# A minibinder against 2-isopropylmalate synthase

The starting design is a 63-residue helical minibinder against 2-isopropylmalate synthase from the Terrabacteria group, possibly a single domain of the enzyme.

Target sequence: MQELNQAVLIDTTLRDGEQAAGIVFTAMEKLAIATALDKAGVTWIEAGTPVMGQEEAEALRFILDARLKAVVFAWNRAYREDIEASIACGFEFLHISVPVSDLHIHRKLKKSRDWVIAQLRTAILLAQSHGCYVSVGAEDASRASSEQFLELAELSASLGVLRIRYADTVGLLDPFSSAEIMADLTVRCPLPIEFHGHNDFGLATANTLAALQNGAVFASVTAAGIGERSGNAALEEVAVALDEIYKVPSRIDLTAVKNIGCQVAALSRRRVFNT

Starting design: MSPQPEAGQAILRAYFKGMGEEEIRRIFREALEEYAEEKGKDVEDLNLMQILRVLNKIRERYR

Co-folded model of the target and the binder:
């Protein structure tokens, strides 16, 4: 068993979690959730997508105005309008997401891999020209080759990107394959890896723990595991497992994240019959 | 909130795969202390964005 001595949790409740069917947080609920996460010791908060519209941008400005201790960052596609909306909103850290699998690039986006690489380069440079720090997300990485993921990582590292997200976007992995993939990639990747799992087979938390055990530095989570389809790795499950099973020191208040999980789960259930 | 030295070292380990653990610790500690002195602060008072600036400076210096 490899010793796990460091893990950093990235909460995506307000961005990825809100993509769950029937979930819409009000601006005040978003602020309350972000504030509670910050007080609980969560150091990274993916707050939302400013380009989605004026209401989204206004809610995000309320969170930024709270001057939380956590890094509050925006999610973006690799498009100028996304980057410009995030800058205008006041974000200093931008996550830029692109697809990496041939299936996603060719069939869904209907572009070439070279086009995606050029878009990513342009978006990173635009963000940095305004003084922003950047992370990159590789969507659908579990259906891409290691070489395709590493190409994105090497470009990103050459441009000064801080970290890269490996996304199991369709929830295909199990803990054994997650461990094997992360052990290989973390030896070869020039950036620290964030593992981003989905719960389509009920394995998101287990996959996330396996990834952290095998060299991933960061892990994506949502309160109560909310998210698209079967959801994401639950913040409170990963945090409790890191403390109680793996004895990883952290500054996360376990009681607080359990309470946040319960509150977010309750909010997600209140609107099921109104749609 | 105080920086987590293990997290910063893990990030630098990813940036500099051939560099030894003791050298990574020394470089990180020295860069944090230098930055904090420039800002008139203790290292424990640096916020997370300031830690990110230190990590970027190290990467640029030793790339």

The binder's helix 1 lies along target Q6, V217, F218 and P192, while helix 3 covers target W44, V71, F93 and Y133. Binder Y15, K17 and R59 hydrogen-bond to the backbone of the target's loops.

All structures and effects here come from computational prediction of the interface, not from measurement. Each variant is compared with the current lead, initially the starting design, and all replacements are in the binder.

## The end of helix 1 and the target's loops

A14R is predicted to bind far more weakly, and the complex cannot be modelled with confidence. Binder A14 rests against target L191 and P192, a nonpolar spot that probably has little room for a long, charged side chain.

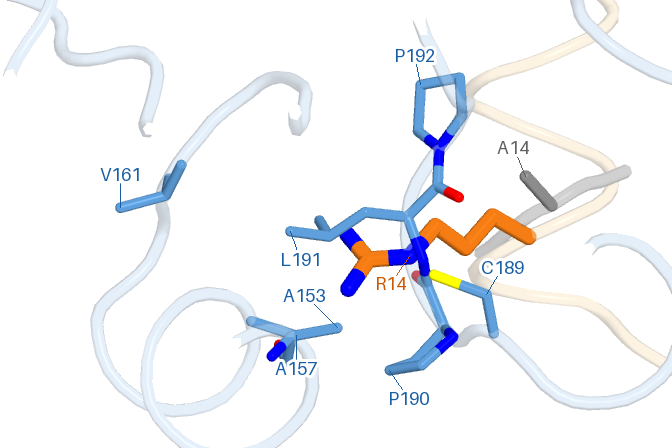
A14R near target L191 and P192, with the old side chain gray, the new one orange and the target's residues blue. The close-ups each come from a single predicted structure, whose polar contacts are dashed; the text goes by what most predictions agree on, which may be fewer bonds.

A14L+Y15H is predicted to be highly damaging and leaves no reliable pose. Binder Y15 hydrogen-bonds to the backbone of target L162 and leans on P192. Histidine may be too short for this, or leucine too bulky at binder position 14.

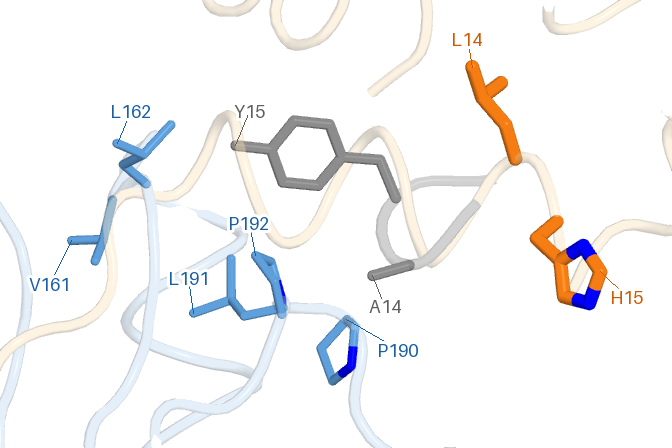
A14L+Y15H beside target L162, L191 and P192.

Binding is predicted to be much worse with K17R+R53M, whose placement is also uncertain. Binder K17 hydrogen-bonds to the backbone of target T186 and C189, and binder R53 lies against target Y133. Arginine keeps lysine's charge but changes its geometry, while methionine removes a charge; either could be responsible.

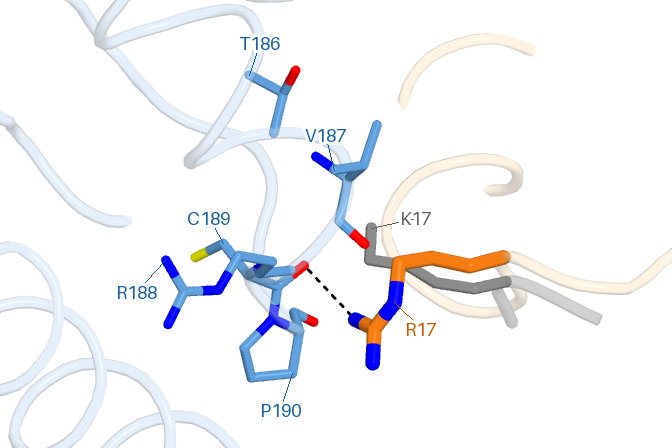
K17R by the target segment from T186 to P190.

## The start of helix 1 and the face of helix 3

E6I+L52M+R59A is predicted to bind far worse, with no dependable model of the complex. In the current lead, binder E6 meets target Q6, binder L52 sits among target W44, F93 and L162, and binder R59 bonds to the backbone of target G160 and V161. Alanine cannot make those bonds, though the other replacements may also contribute.

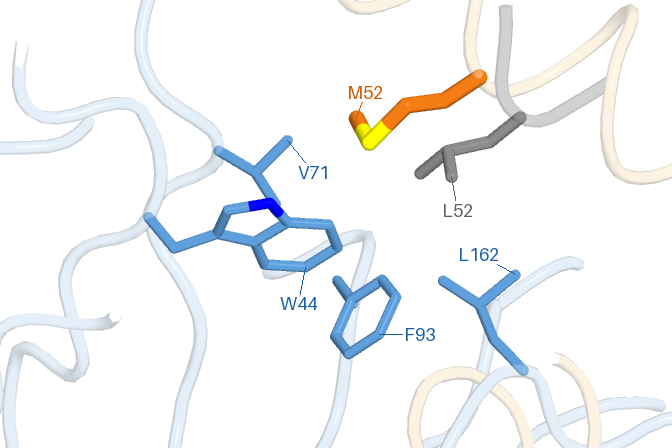
L52M among target W44, V71, F93 and L162.

E6Q is predicted to bind more tightly and becomes the current lead. Where the glutamate touches target Q6, the glutamine hydrogen-bonds to the backbone of target P249 and meets S250 and R251. The pose shifts, bringing binder P3 onto target G41 and R251 and binder Q4 onto target K69, so the gain may owe as much to repositioning as to the amide.

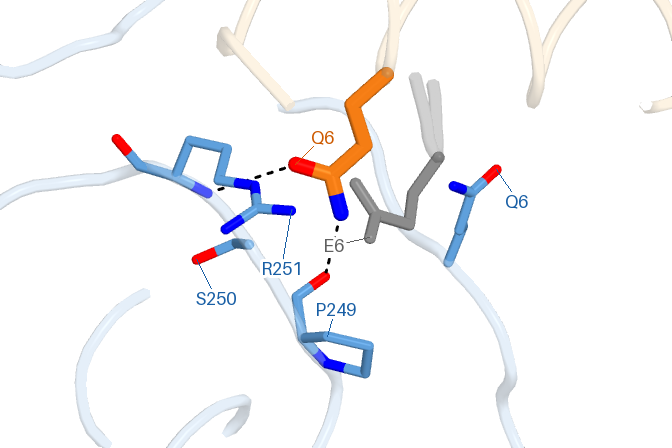
E6Q with target Q6, P249, S250 and R251.

L52V+R53K is predicted to be advantageous and is carried forward. Binder V52 keeps leucine's contacts with target W44 and L162 but trades F93 for Y133. Binder K53 stays against target Y133 without arginine's salt bridge to target E92. The compact valine may seat the helix better, although its effect is not isolated.

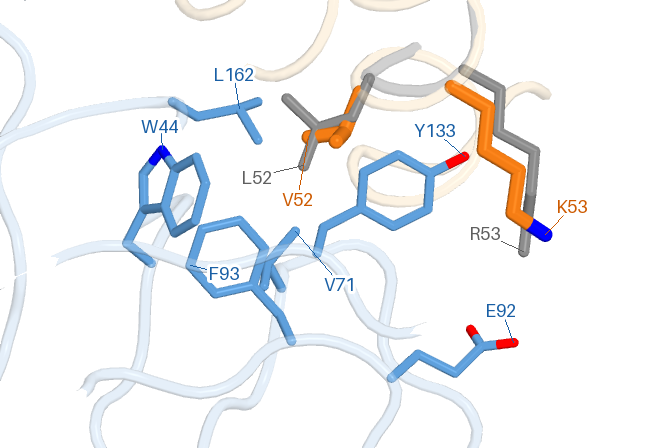
L52V+R53K facing target W44, E92, F93, Y133 and L162.

## Around target Q6, T43 and K69

A10R+E44D is predicted to bind more weakly and is set aside. Binder A10 lies against target Q6, whereas arginine hydrogen-bonds to the backbone of target Q6 and A216 and reaches V217. Shortening binder E44 removes its marginal contact with target K69. These contacts do not readily explain the loss.

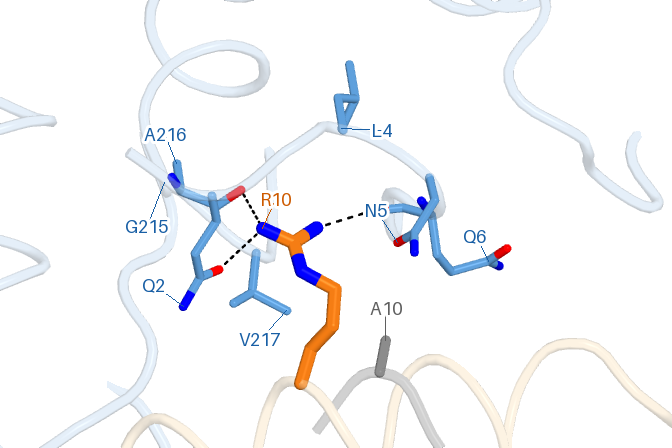
A10R near target Q6, A216 and V217.

For R13L, the prediction is much weaker binding, with no trustworthy pose. Binder R13 hydrogen-bonds to target Q6, which a leucine side chain cannot do. This suggests that a long, polar residue helps position helix 1.

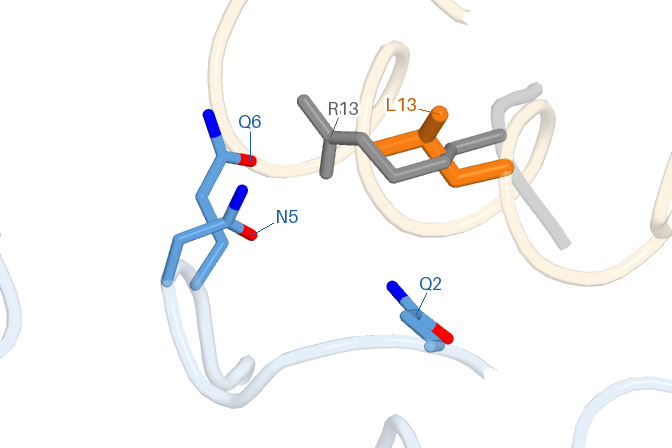
R13L beside target Q2, N5 and Q6.

L48G+N56H is predicted to bind better and takes over as the current lead. Binder G48 gives up leucine's contacts with target T43, W44 and V71 but retains the backbone-to-backbone hydrogen bond with target K69. Binder H56 lies against target Y133, as the asparagine does. Elsewhere, binder Q4 reaches target T43, and binder R59 swaps a backbone bond to target G160 for one to A157. Relief of crowding or better ring contact could explain the gain.

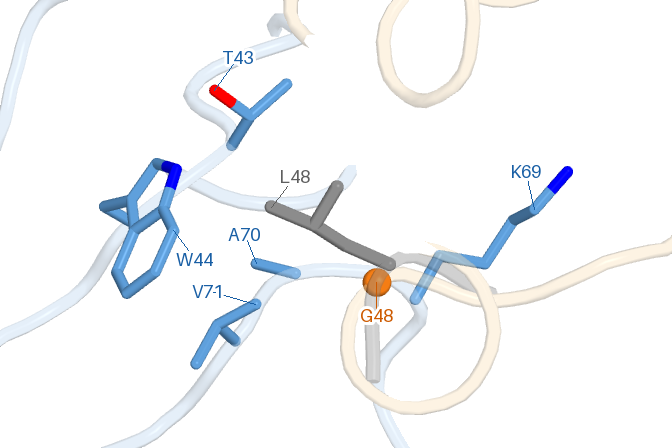
L48G opposite target T43, W44, K69 and V71.

A7W+Q9N is predicted to be tolerated, with essentially no change, so the current lead stays. Binder A7 touches target V8, and tryptophan extends this to T43, W44 and V71. Binder N9 loses glutamine's faint contact with target Q6. There is evidently room at binder position 7, but the added nonpolar contact brings this pair no net benefit.

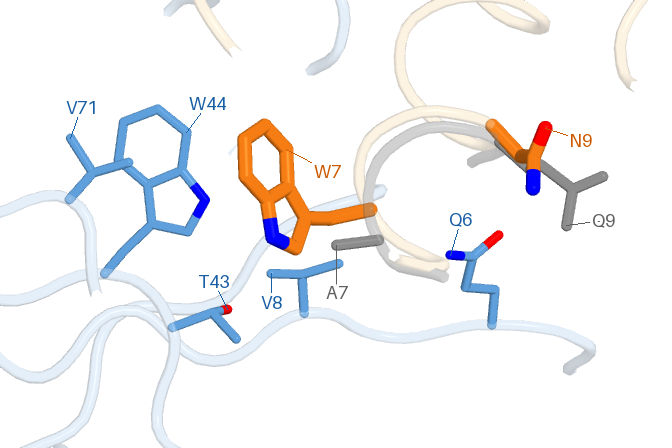
A7W+Q9N with target Q6, V8, T43, W44 and V71.

## Around target G160, L162 and P192

Q6E+Y15W+N47T is predicted to bind more tightly, and all three replacements are kept. Binder W15 preserves tyrosine's hydrogen bond to the backbone of target L162 and rests on that residue instead of P192, which binder I11 now touches. Binder position 6 returns to glutamate and loses a backbone bond to target Q6, while binder T47 only grazes target K69, which the asparagine contacts more fully. Tryptophan, pairing a broad ring with a hydrogen-bond donor, is a plausible but unproven source of the gain.

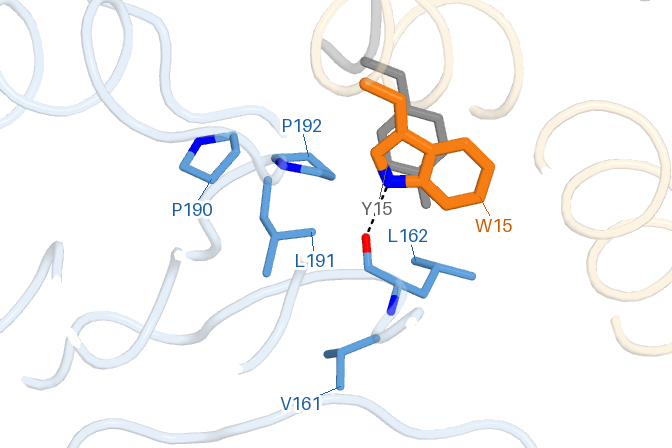
Y15W among target V161, L162, L191 and P192.

K17T+L46I+R59H is predicted to be severely damaging. Binder T17 loses lysine's bonds to the backbone of target T186 and C189, and binder H59 loses arginine's to target G160 and V161. Binder I46 drops a slight contact with target K69. The shorter residues at 17 and 59 probably cannot reach the backbone carbonyls.

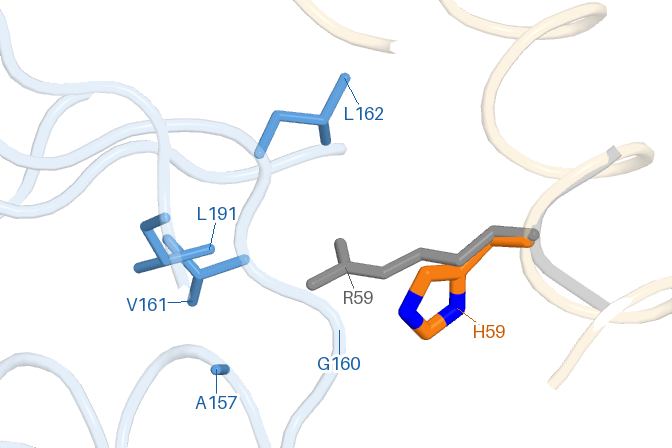
R59H near target A157, G160, V161 and L162.

K17I+R59I is likewise predicted to bind much worse. The same backbone bonds disappear: binder I17 has no lasting target contact, and binder I59 just brushes target L162. Isoleucine offers no side-chain donor, which supports a need for long, basic residues at one or both positions.

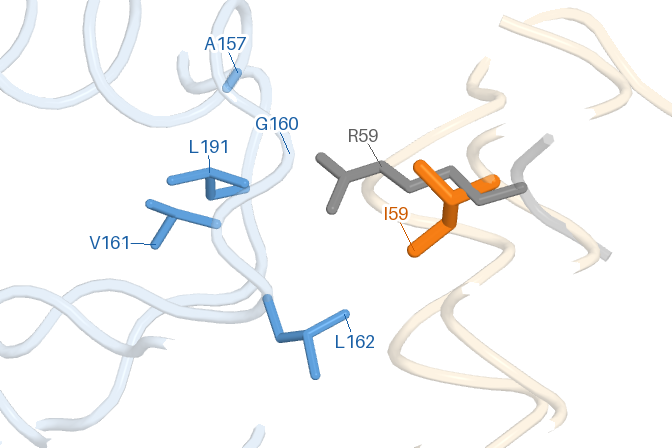
R59I opposite target A157, G160, V161 and L162.

Weaker binding is predicted for A14F+R63K. Binder F14 spreads from alanine's contact with target P192 onto P190 and L191, and binder K63 loses arginine's light touch on target A157. Meanwhile, binder I11 leaves target P192 and binder W15 loses its bond to target L162, suggesting that the ring displaces its neighbors.

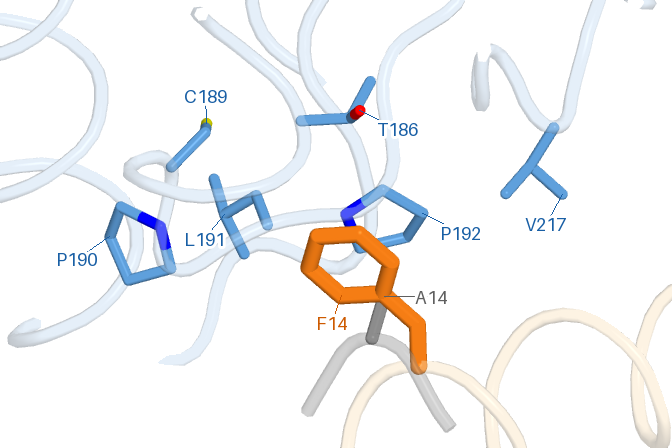
A14F against target P190, L191 and P192.

R13T+W15R is predicted to bind far more weakly. Binder T13 loses what little contact arginine has with target Q6 in the current lead. Binder R15 gives up tryptophan's hold on target L162 and merely skims P190. The pose shifts and binder V52 also leaves target L162, so the disruption extends to helix 3.

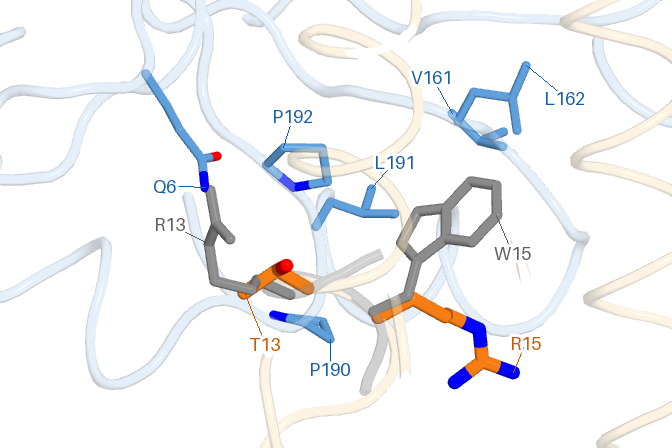
R13T+W15R with target Q6, L162, P190 and P192.

## The binder's N-terminal end

P5Q+A7D is predicted to bind better and becomes the current lead. Binder A7 is only in loose contact with target Q6 and V8, whereas aspartate sits against V8 and hydrogen-bonds to T43 and W44. Binder Q5 loses proline's slight contact with target R251, which binder P3 and E6 now meet. The aspartate's bonds are a likely benefit, though removing proline may also let the helix settle.

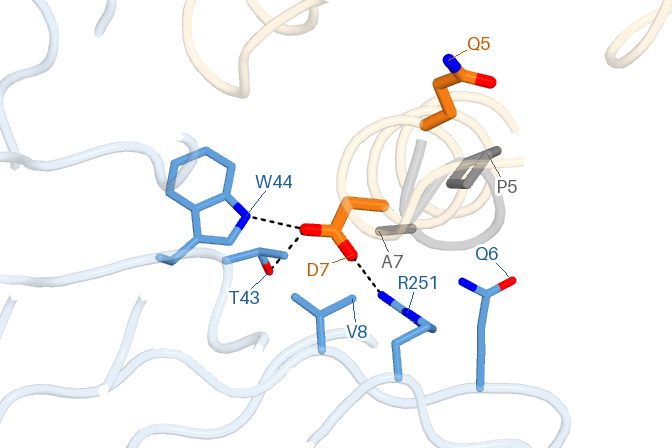
P5Q+A7D near target V8, T43, W44 and R251.

Q4E+A14S is predicted to be tolerated, binding about as well as the current lead, and is not adopted. Binder E4 keeps glutamine's contact with target T43 and adds a salt bridge to K69. Binder S14 rests on target P192 as alanine does, while binder I11 loses target L162. The salt bridge may be worth little, or may be offset by the serine.

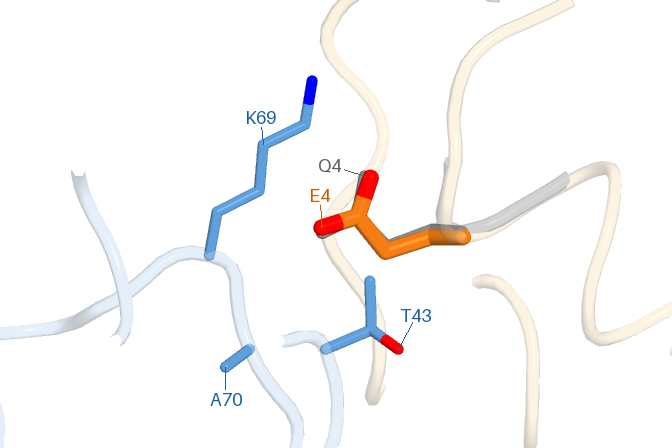
Q4E beside target T43, K69 and A70.

## The complete interface

The best design overall is the lead that emerges from P5Q+A7D. It also carries Y15W, N47T, L48G, L52V, R53K and N56H. Its interface is modelled with confidence, and it is predicted to bind far more tightly than the starting design.

Final design: MSPQQEDGQAILRAWFKGMGEEEIRRIFREALEEYAEEKGKDVEDLTGMQIVKVLHKIRERYR

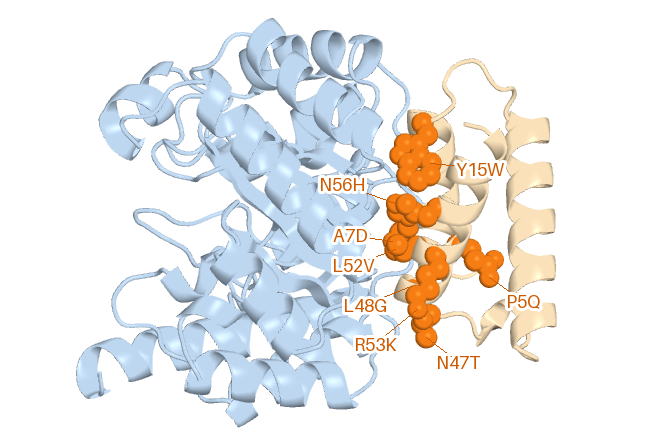
The final complex, with the target pale blue, the binder pale orange and side chains that differ from the start as orange spheres.

## What the target wants

The predictions favor long, basic side chains at binder K17 and R59, bonding to the target's backbone at T186, V187 and C189 and at A157, G160 and V161, respectively. They also favor keeping binder R13 near target Q6. Every variant altering one of these is predicted to bind far worse, although only position 13 is tested alone.

On helix 1, the predictions favor a small residue at 14 against target P192 and a large aromatic donor at 15 against target L162, with binder I11 contacting both of these and target F218. At 7, an aspartate bonding to target T43 and W44 appears more useful than added bulk. Binder E6 pairs with target R251 in the final model.

On helix 3, the favored combination has glycine at 48, bonding through its backbone to target K69, and a compact nonpolar valine at 52 among target W44, F93, Y133 and L162. Binder M49, K53 and H56 cover target Y133, and in the final model K53 forms a salt bridge with target E92.

The predictions argue against bulk at binder position 14, histidine or arginine at 15, and short or nonpolar residues at 13, 17 and 59. Extra contacts, such as those from arginine at 10, do not by themselves improve predicted binding.